A tryptophan on a loop of the target, an osmotin (thaumatin-like protein) from Pleosporales, marks a site that also includes strands bearing acidic and aromatic side chains. The binder is a nanobody.

Target sequence: MFSRGFFGAVALQSLIASALAGQAIINNHCGYDVTVLSTATNAQTTLNAGGTHTEPLSGQASLKIAKDPSLLWAHGITQFEYSVTNTLWYDISLIDCANGQDGSGCPGHDGGIKLEASGGNCKVAHCPANAYCPEQAYWVWNDDKATKSCEDGQAGGDVTMTLCSGGGQKRSVAGRIAY

Starting nanobody: QVQLQESGGGLVQAGGSLTLSCAVSGLTFDFYIIGWFRQAPGKEREFVAAIDGGVGTTYYTDSVKGRFTISRDNAKNTVFLQMNSLKPEDTAVYYCAARRFSYRFDPYYPESYAYWGQGTQVTVSS

In silico complex, binder last:
């Protein structure tokens, strides 16, 4: 009989330590719930307002974020895209939710969206609330300045998206700009 | 600017081989699927093969499986289509194209591709 419990625990601990070198994280700071579908895990989960979603970084994935599960394969998703093949590449994509320069259909855009890596020289993507931000997020195919990386010192840490991250321009109440 | 430049087309005898190349610039290769399409005279443009520039997943239409091989060289941002056992029915203009890996439409549909090359002629004589 294999002593799988003891050997498995040791091997699992070593594998967990290696896998925890990098996580994909979504913080939902919005006042509403979202549904997250990960192409890495093929899992669909509810991410409540104020909640956090965490999964291991895979070789390449999109975490598709919708206000309603029926939108996951339609127009109305914010995407957290990353690849860890040769270099850690990551971006915010609004291609499947934006209408021209209007991001109102994009979960998290009403409060701003931030995407950052915890490694070395890692560029931050931050689309301010309600802003048209083609250097910070993909709105159309050729917004390639929106792709970020850890250029020197290859990141080994987490990649974190924050929905409704704050900052930027908010919709006016009674015609006044909030900031 | 995104550019796709095909090369390697030409005239070849039936049963012969040809290698097409697609040099890609102006995009982050890891986030794109690079596909090959072909169009014969009087026919619709059709999917041939594609490769994910990041993870290397490959896609083939049934009529070319076992004869064609798609590959990539990420250091050169280049995709190759090795075409073996060529038939006269393979005669067409071959186009390379690029799309986001995460786009919701399947990579078999030409409408899912945002960027297109100019095409290279492949002619297979009997």
């Amino acid at each position: 009989m294999f002593s799988r419990g003891f050997f498995g625990a040791v091997a699992l601990q070593s594998l967990i330590a290696s896998a925890l070198a990098g996580q994909a994280i979504i913080n939902n700071h919005c006042g509403y719930d979202v549904t997250v579908l990960s192409t890495a895990t093929n899992a669909q989960t509810t991410l409540n307002a104020g909640g956090t979603h965490t999964e291991p970084l895979s070789g390449q994935a999109s975490l598709k974020i919708a206000k309603d599960p029926s939108l996951l394969w339609a127009h109305g998703i914010t995407q957290f895209e990353y690849s860890v093949t040769n270099t850690l590449w990551y971006d915010i994509s609004l291609i499947d939710c934006a209408n021209g320069q209007d991001g109102s259909g994009c979960p998290g855009h009403d409060g701003g969206i931030k995407l950052e890596a915890s490694g070395g020289n890692c560029k931050v993507a931050h689309c301010p609330a309600n802003a048209y931000c083609p250097e910070q997020a993909y709105w159309v195919w050729n917004d390639d300045k929106a792709t970020k990386s850890c250029e020197d010192g290859q990141a080994g840490g987490d990649v974190t998206m924050t929905l409704c991250s704050g900052g930027g321009q908010k919709r006016s109440v009674a015609g006044r700009i909030a900031y | 600017q995104v550019q796709l430049q095909e090369s390697g087309g030409g005239l070849v005898q039936a049963g012969g081989s040809l290698t097409l190349s697609c040099a890609v610039s102006g995009l982050t290769f890891d986030f794109y699927i690079i596909g090959w399409f072909r169009q014969a005279p009087g026919k619709e443009r059709e999917f041939v093969a594609a490769i994910d520039g990041g993870v290397g997943t490959t896609y083939y239409t049934d009529s070319v499986k076992g004869r064609f091989t798609i590959s990539r060289d990420n250091a050169k941002n280049t995709v190759f289509l090795q075409m073996n056992s060529l038939k006269p029915e393979d005669t067409a203009v071959y186009y390379c194209a690029a799309r986001r890996f995460s786009y919701r439409f399947d990579p078999y549909y030409p409408e899912s591709y945002a960027y297109w090359g100019q095409g290279t002629q492949v002619t297979v004589s009997s």

That tryptophan is target W141. Numbering is sequential along each chain and follows no antibody scheme. All structures and outcomes here are computed, and none has been checked by experiment. Each variant makes substitutions in the working design, the best nanobody so far.

## Variant 1

Q: Can I order D30L/Y32I/D52W without worrying about losing binding?

A: No, predicted binding drops. Binder D30 gives up hydrogen bonds to target S83 and T85, Y32 to target W141 and D144, and D52 to target Q60. The hydrophobic replacements offer little in return, which probably explains the decline.

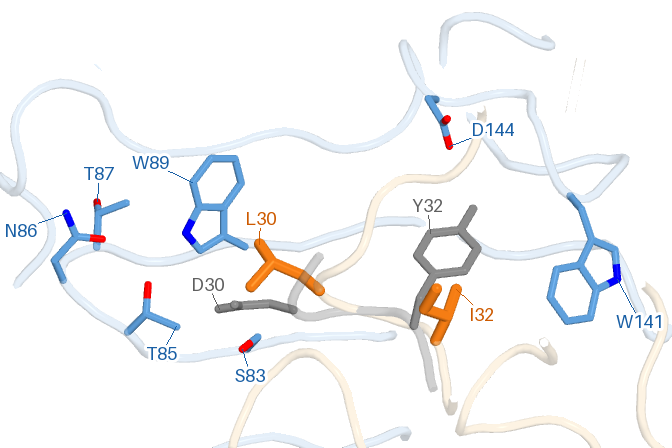
D30L/Y32I near target S83, T85, W89, W141 and D144, with old side chains gray, new ones orange and target residues blue. These views use one predicted model apiece and draw its polar contacts as dashes; some don't hold up in repeat predictions, and the text doesn't count them.

## Variant 2

Q: Is Y103I/A114S affinity-enhancing, affinity-reducing or neutral?

A: Strongly affinity-reducing, by prediction. Binder Y103 lies against target I95, D96 and W141, and binder A114 also touches that tryptophan. The variant has no reliable placement, so lost nonpolar contact is only a possible cause.

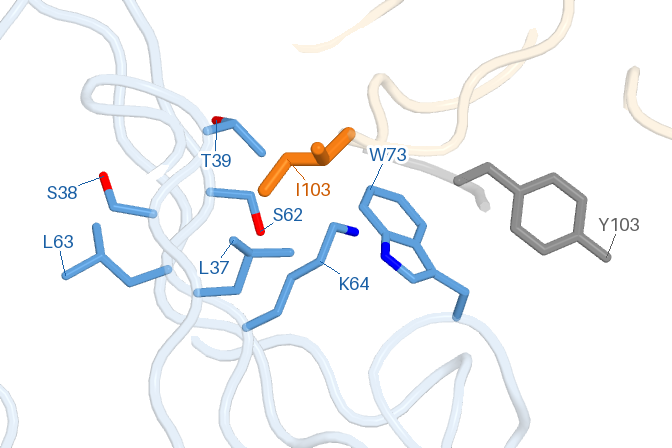
Y103I laid onto the working design's pose, with target S62, K64 and W73.

## Variant 3

Q: Tighter or looser binding after V55N/R104Y?

A: Much looser, as modelled. Binder V55 rests on target Q60, while binder R104 forms a salt bridge with target D96. Tyrosine cannot supply that positive charge, a plausible cost, though the variant's own contacts are uncertain.

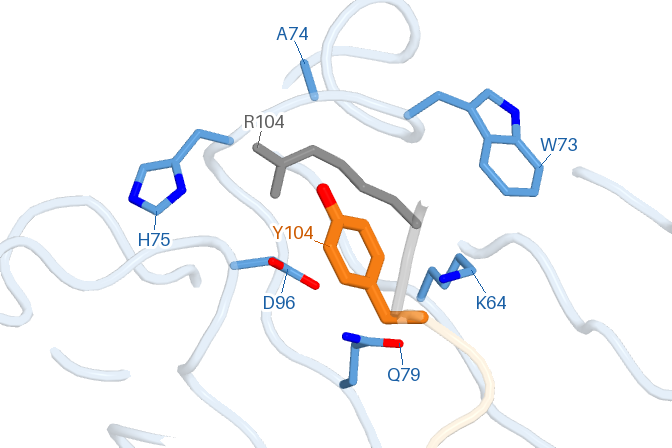
R104Y beside target W73, A74, H75 and D96.

## Variant 4

Q: Can I order F101Y/R104W/A114M and expect to keep binding?

A: No, binding is predicted to fall sharply, and no dependable pose emerges. Tryptophan cannot replace the salt bridge to target D96. Enlarging binder F101, which sits against target Q60, A61, S62 and E81, may also crowd the strands.

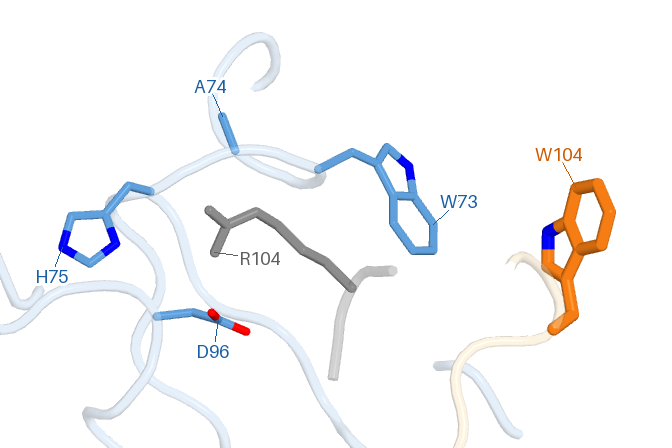
R104W overlaid on the working design's pose, near target W73, A74 and D96.

## Variant 5

Q: How would you classify the effect of D52I/G54A/Y103I on affinity?

A: Markedly affinity-reducing in the model. Isoleucine cannot keep binder D52's hydrogen bond to target Q60, and binder G54 only grazes the target beforehand. Y103I again accompanies a large loss, but with other substitutions present and the pose unresolved, its share is unknown.

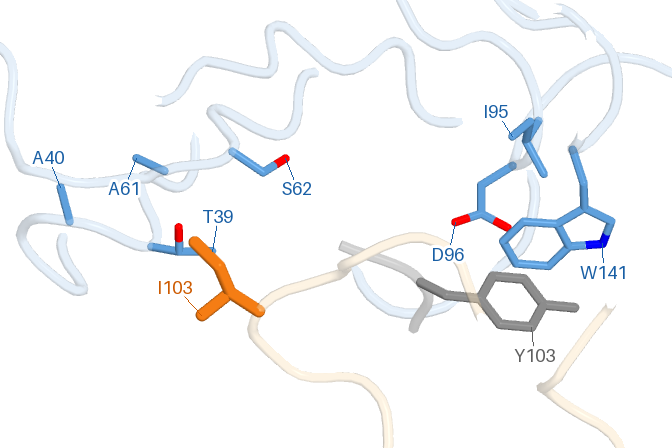
Y103I superimposed on the working design's pose, with target I95, D96 and W141.

## Variant 6

Q: Does T28S/D30A make binding tighter or looser?

A: Far looser, by prediction. Binder T28 and D30 both touch target W89, and the aspartate hydrogen-bonds to target S83 and T85. Trimming both may leave CDR1 too little support, although there is no trustworthy new pose to check.

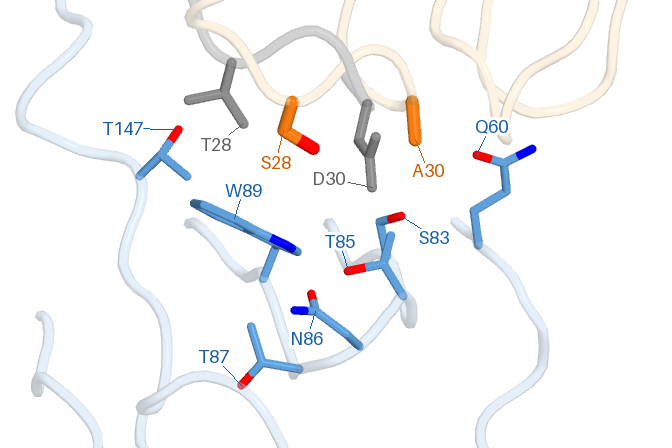
T28S/D30A near target S83, T85, W89 and T147.

## Variant 7

Q: Is F31Y/R100F safe to order as far as binding goes?

A: No, a steep drop is expected, and the binding mode becomes uncertain. Binder R100 forms salt bridges with target E81 and D91 and a hydrogen bond to target Y138, none of which phenylalanine can make. F31Y also adds a hydroxyl to a closely surrounded ring, so either substitution could be responsible.

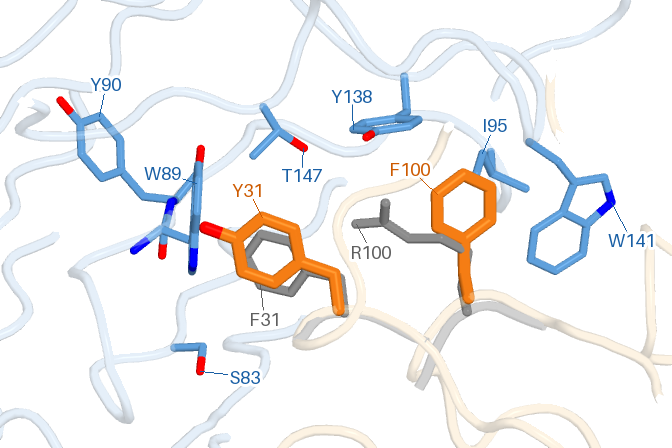
F31Y/R100F laid onto the working design's pose, near target W89, Y90, Y138 and W141.

## Variant 8

Q: Does D52F/V55I enhance affinity, reduce it or leave it unchanged?

A: It greatly reduces predicted affinity. Both original residues meet target Q60, whose amide suits a polar partner. Phenylalanine offers no such group, and isoleucine adds bulk nearby, which may be why no convincing complex forms.

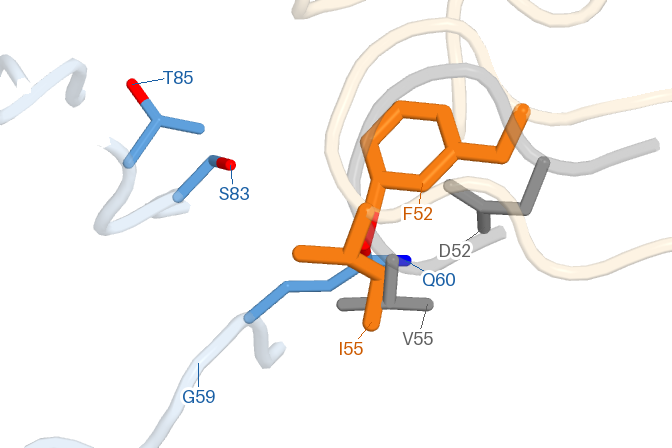
D52F/V55I beside target G59 and Q60.

## Variant 9

Q: Tighter or looser after F31Y/Y32F/G54L?

A: Much looser, as computed. Y32F removes the hydroxyl that bonds to target D144, F31Y adds one near target W89 and Y90, and G54L may restrict the CDR2 backbone. Without a settled pose, these remain competing explanations.

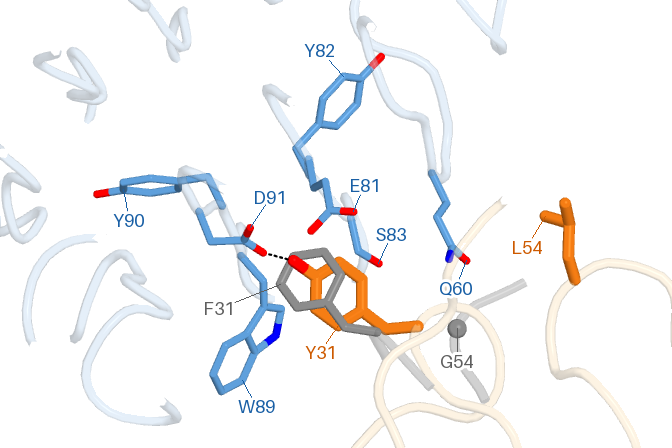
F31Y/G54L with target Q60, E81, W89 and Y90.

## Variant 10

Q: Can I order S102K/Y115R without risking binding?

A: No, predicted binding falls heavily. Binder S102 hydrogen-bonds to target E81 and, through its backbone, target K64, while binder Y115 touches target N142. Lysine might seem a good partner for glutamate, but it may be too long here. The new contacts cannot be assigned reliably.

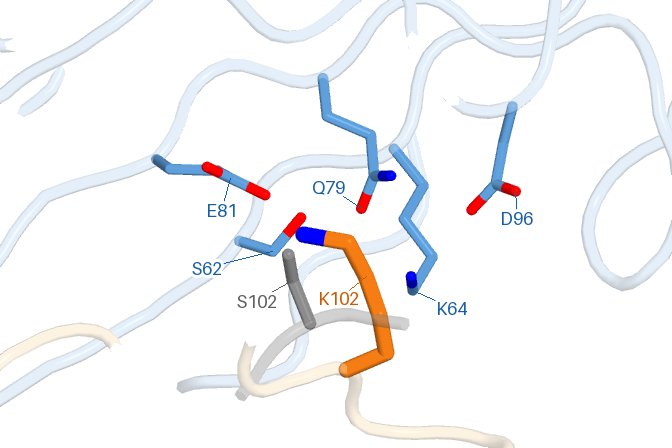
S102K overlaid on the working design's pose, near target K64, Q79 and E81.

## Variant 11

Q: Is D52N/A114F affinity-enhancing, affinity-reducing or neutral?

A: Affinity-enhancing, by prediction, and it becomes the working design. Binder N52 keeps the hydrogen bond to target Q60 while shedding a charge. Binder F114 meets target W141 with a ring in place of a methyl group, as binder R100 and Y103 lose touch with that tryptophan. The aromatic pairing plausibly helps, but neither substitution is tested alone.

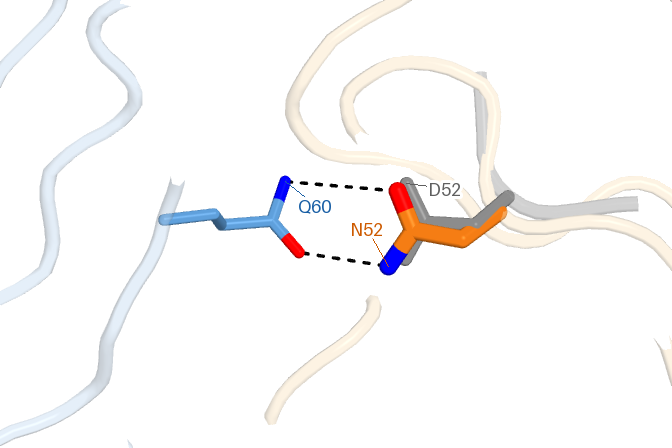
D52N beside target Q60.

## Variant 12

Q: Is binding tighter or looser with D30G/R104D?

A: Looser, as modelled. Binder G30 makes backbone hydrogen bonds to target Q60 and S83 but has no side chain for target T85 or W89. Binder position 104 trades its salt bridge with target D96 for one with target K64 and leaves target A74. The new pairing apparently does not cover the combined losses.

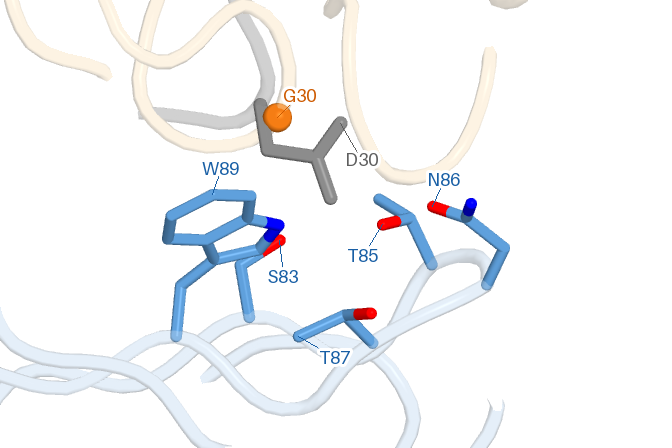
D30G near target S83, T85 and W89.

## Variant 13

Q: Can I order V55G/S102N and count on binding holding up?

A: No, a large loss is predicted, with no well-defined pose. Glycine removes the side chain resting on target G59 and Q60. Asparagine, like lysine earlier, may be too large for binder S102's place against target E81.

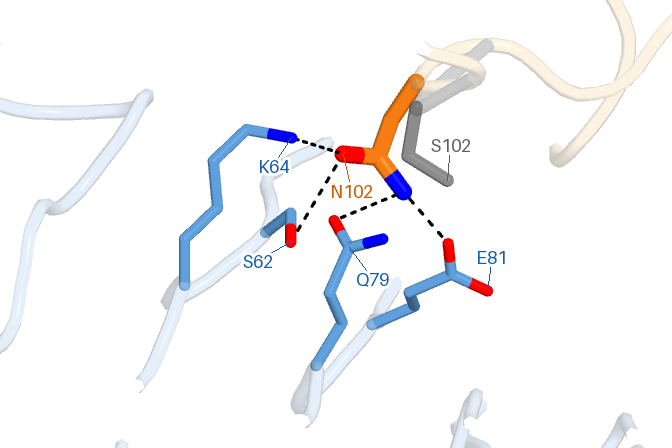
S102N among target S62, K64, Q79 and E81.

## Variant 14

Q: How should T28E/Y32S be classified for affinity?

A: Strongly affinity-reducing, as computed. Serine is probably too short to reach target D144 as binder Y32 does, and glutamate puts a charge where binder T28 touches target W89 and T147. Both are inferences, since the variant's placement is unclear.

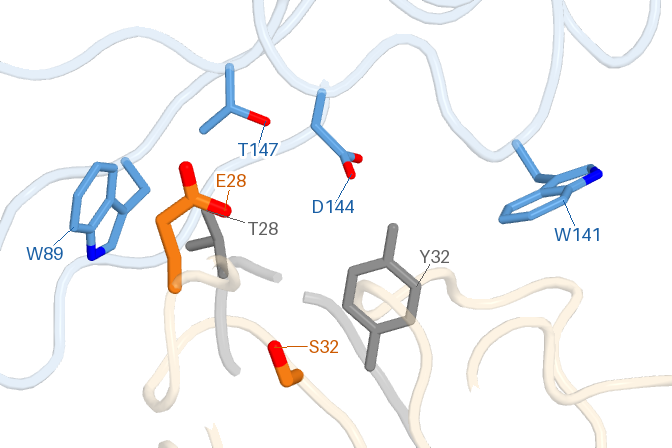
T28E/Y32S with target W89, W141, D144 and T147.

## Variant 15

Q: Tighter or looser binding after F31M/V55L?

A: Tighter, by prediction, and both substitutions join the working design. Binder M31 still lies against target E81, Y82, S83 and W89, though it leaves target Y90 and T147. Binder L55 keeps valine's contacts with target G59 and Q60, and binder D30 now bonds to target S83 through its backbone instead of its side chain. Flexible methionine may fit the strands better, but the contacts do not clearly explain the gain.

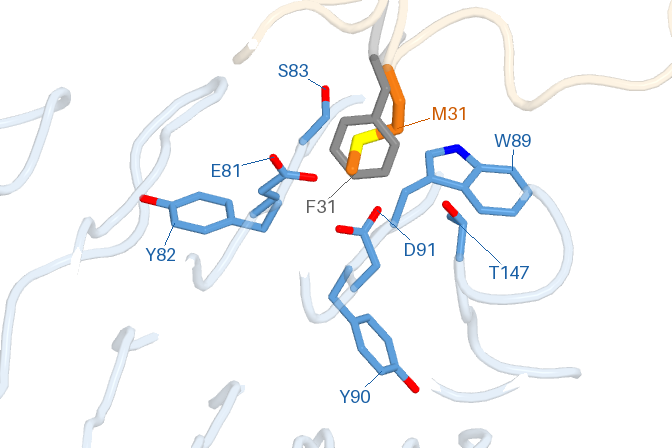
F31M against target E81, Y82, S83 and W89.

## Variant 16

Q: Can I order D30E/Y103E/Y108E without worrying about losing binding?

A: Yes, binding is expected to improve, and all three are carried forward. Binder E30 keeps the backbone bonds to target Q60 and S83 and still touches target T85 and W89, though the hydrogen bond to that threonine goes. Binder positions 103 and 108 have no lasting target contact just before or after the change. Elsewhere, binder M31 reaches target Y90 and binder R104 gains a hydrogen bond to the backbone of target A74, so the benefit may be indirect.

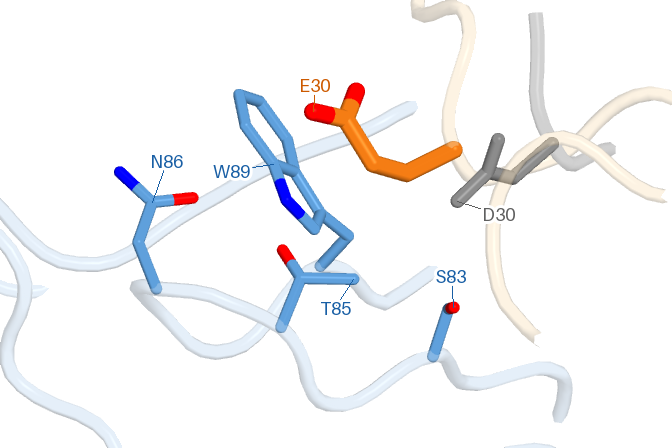
D30E near target S83, T85, N86 and W89.

## The resulting design

Variant 16 is the best overall. It carries D30E/F31M/D52N/V55L/Y103E/Y108E/A114F, and its confidently predicted interface rates far better than the starting one.

Final nanobody: QVQLQESGGGLVQAGGSLTLSCAVSGLTFEMYIIGWFRQAPGKEREFVAAINGGLGTTYYTDSVKGRFTISRDNAKNTVFLQMNSLKPEDTAVYYCAARRFSERFDPEYPESYFYWGQGTQVTVSS

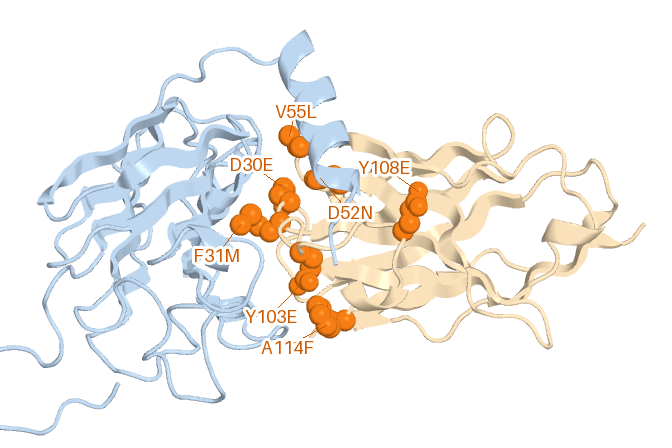
The whole final complex, with the target pale blue, the binder pale orange and side chains that differ from the start as orange spheres.

## What this target wants

Every variant combines substitutions, so preferences at single positions are inferred. In CDR3, the predictions favor keeping arginines against the acidic residues: binder R100 with target E81 and D91, and binder R104 with target D96. Between them, binder F101 covers the strands and small S102 hydrogen-bonds to target E81. Target W141 appears to suit aromatic partners, here binder F114 and Y115.

In CDR1, the favored design keeps T28 against target W89 and the Y32 hydroxyl for target D144, with an acidic residue at 30 and methionine at 31. In CDR2, it offers target Q60 a small hydrogen-bonding side chain at 52 and leucine at 55.

The predictions disfavor variants that replace either of those arginines, enlarge S102, replace Y32 or T28, or put tyrosine at 31 or a bulky hydrophobic residue at 52. Isoleucine at binder position 103 appears only in large predicted losses, whereas glutamate is accepted there once the position no longer touches the target steadily.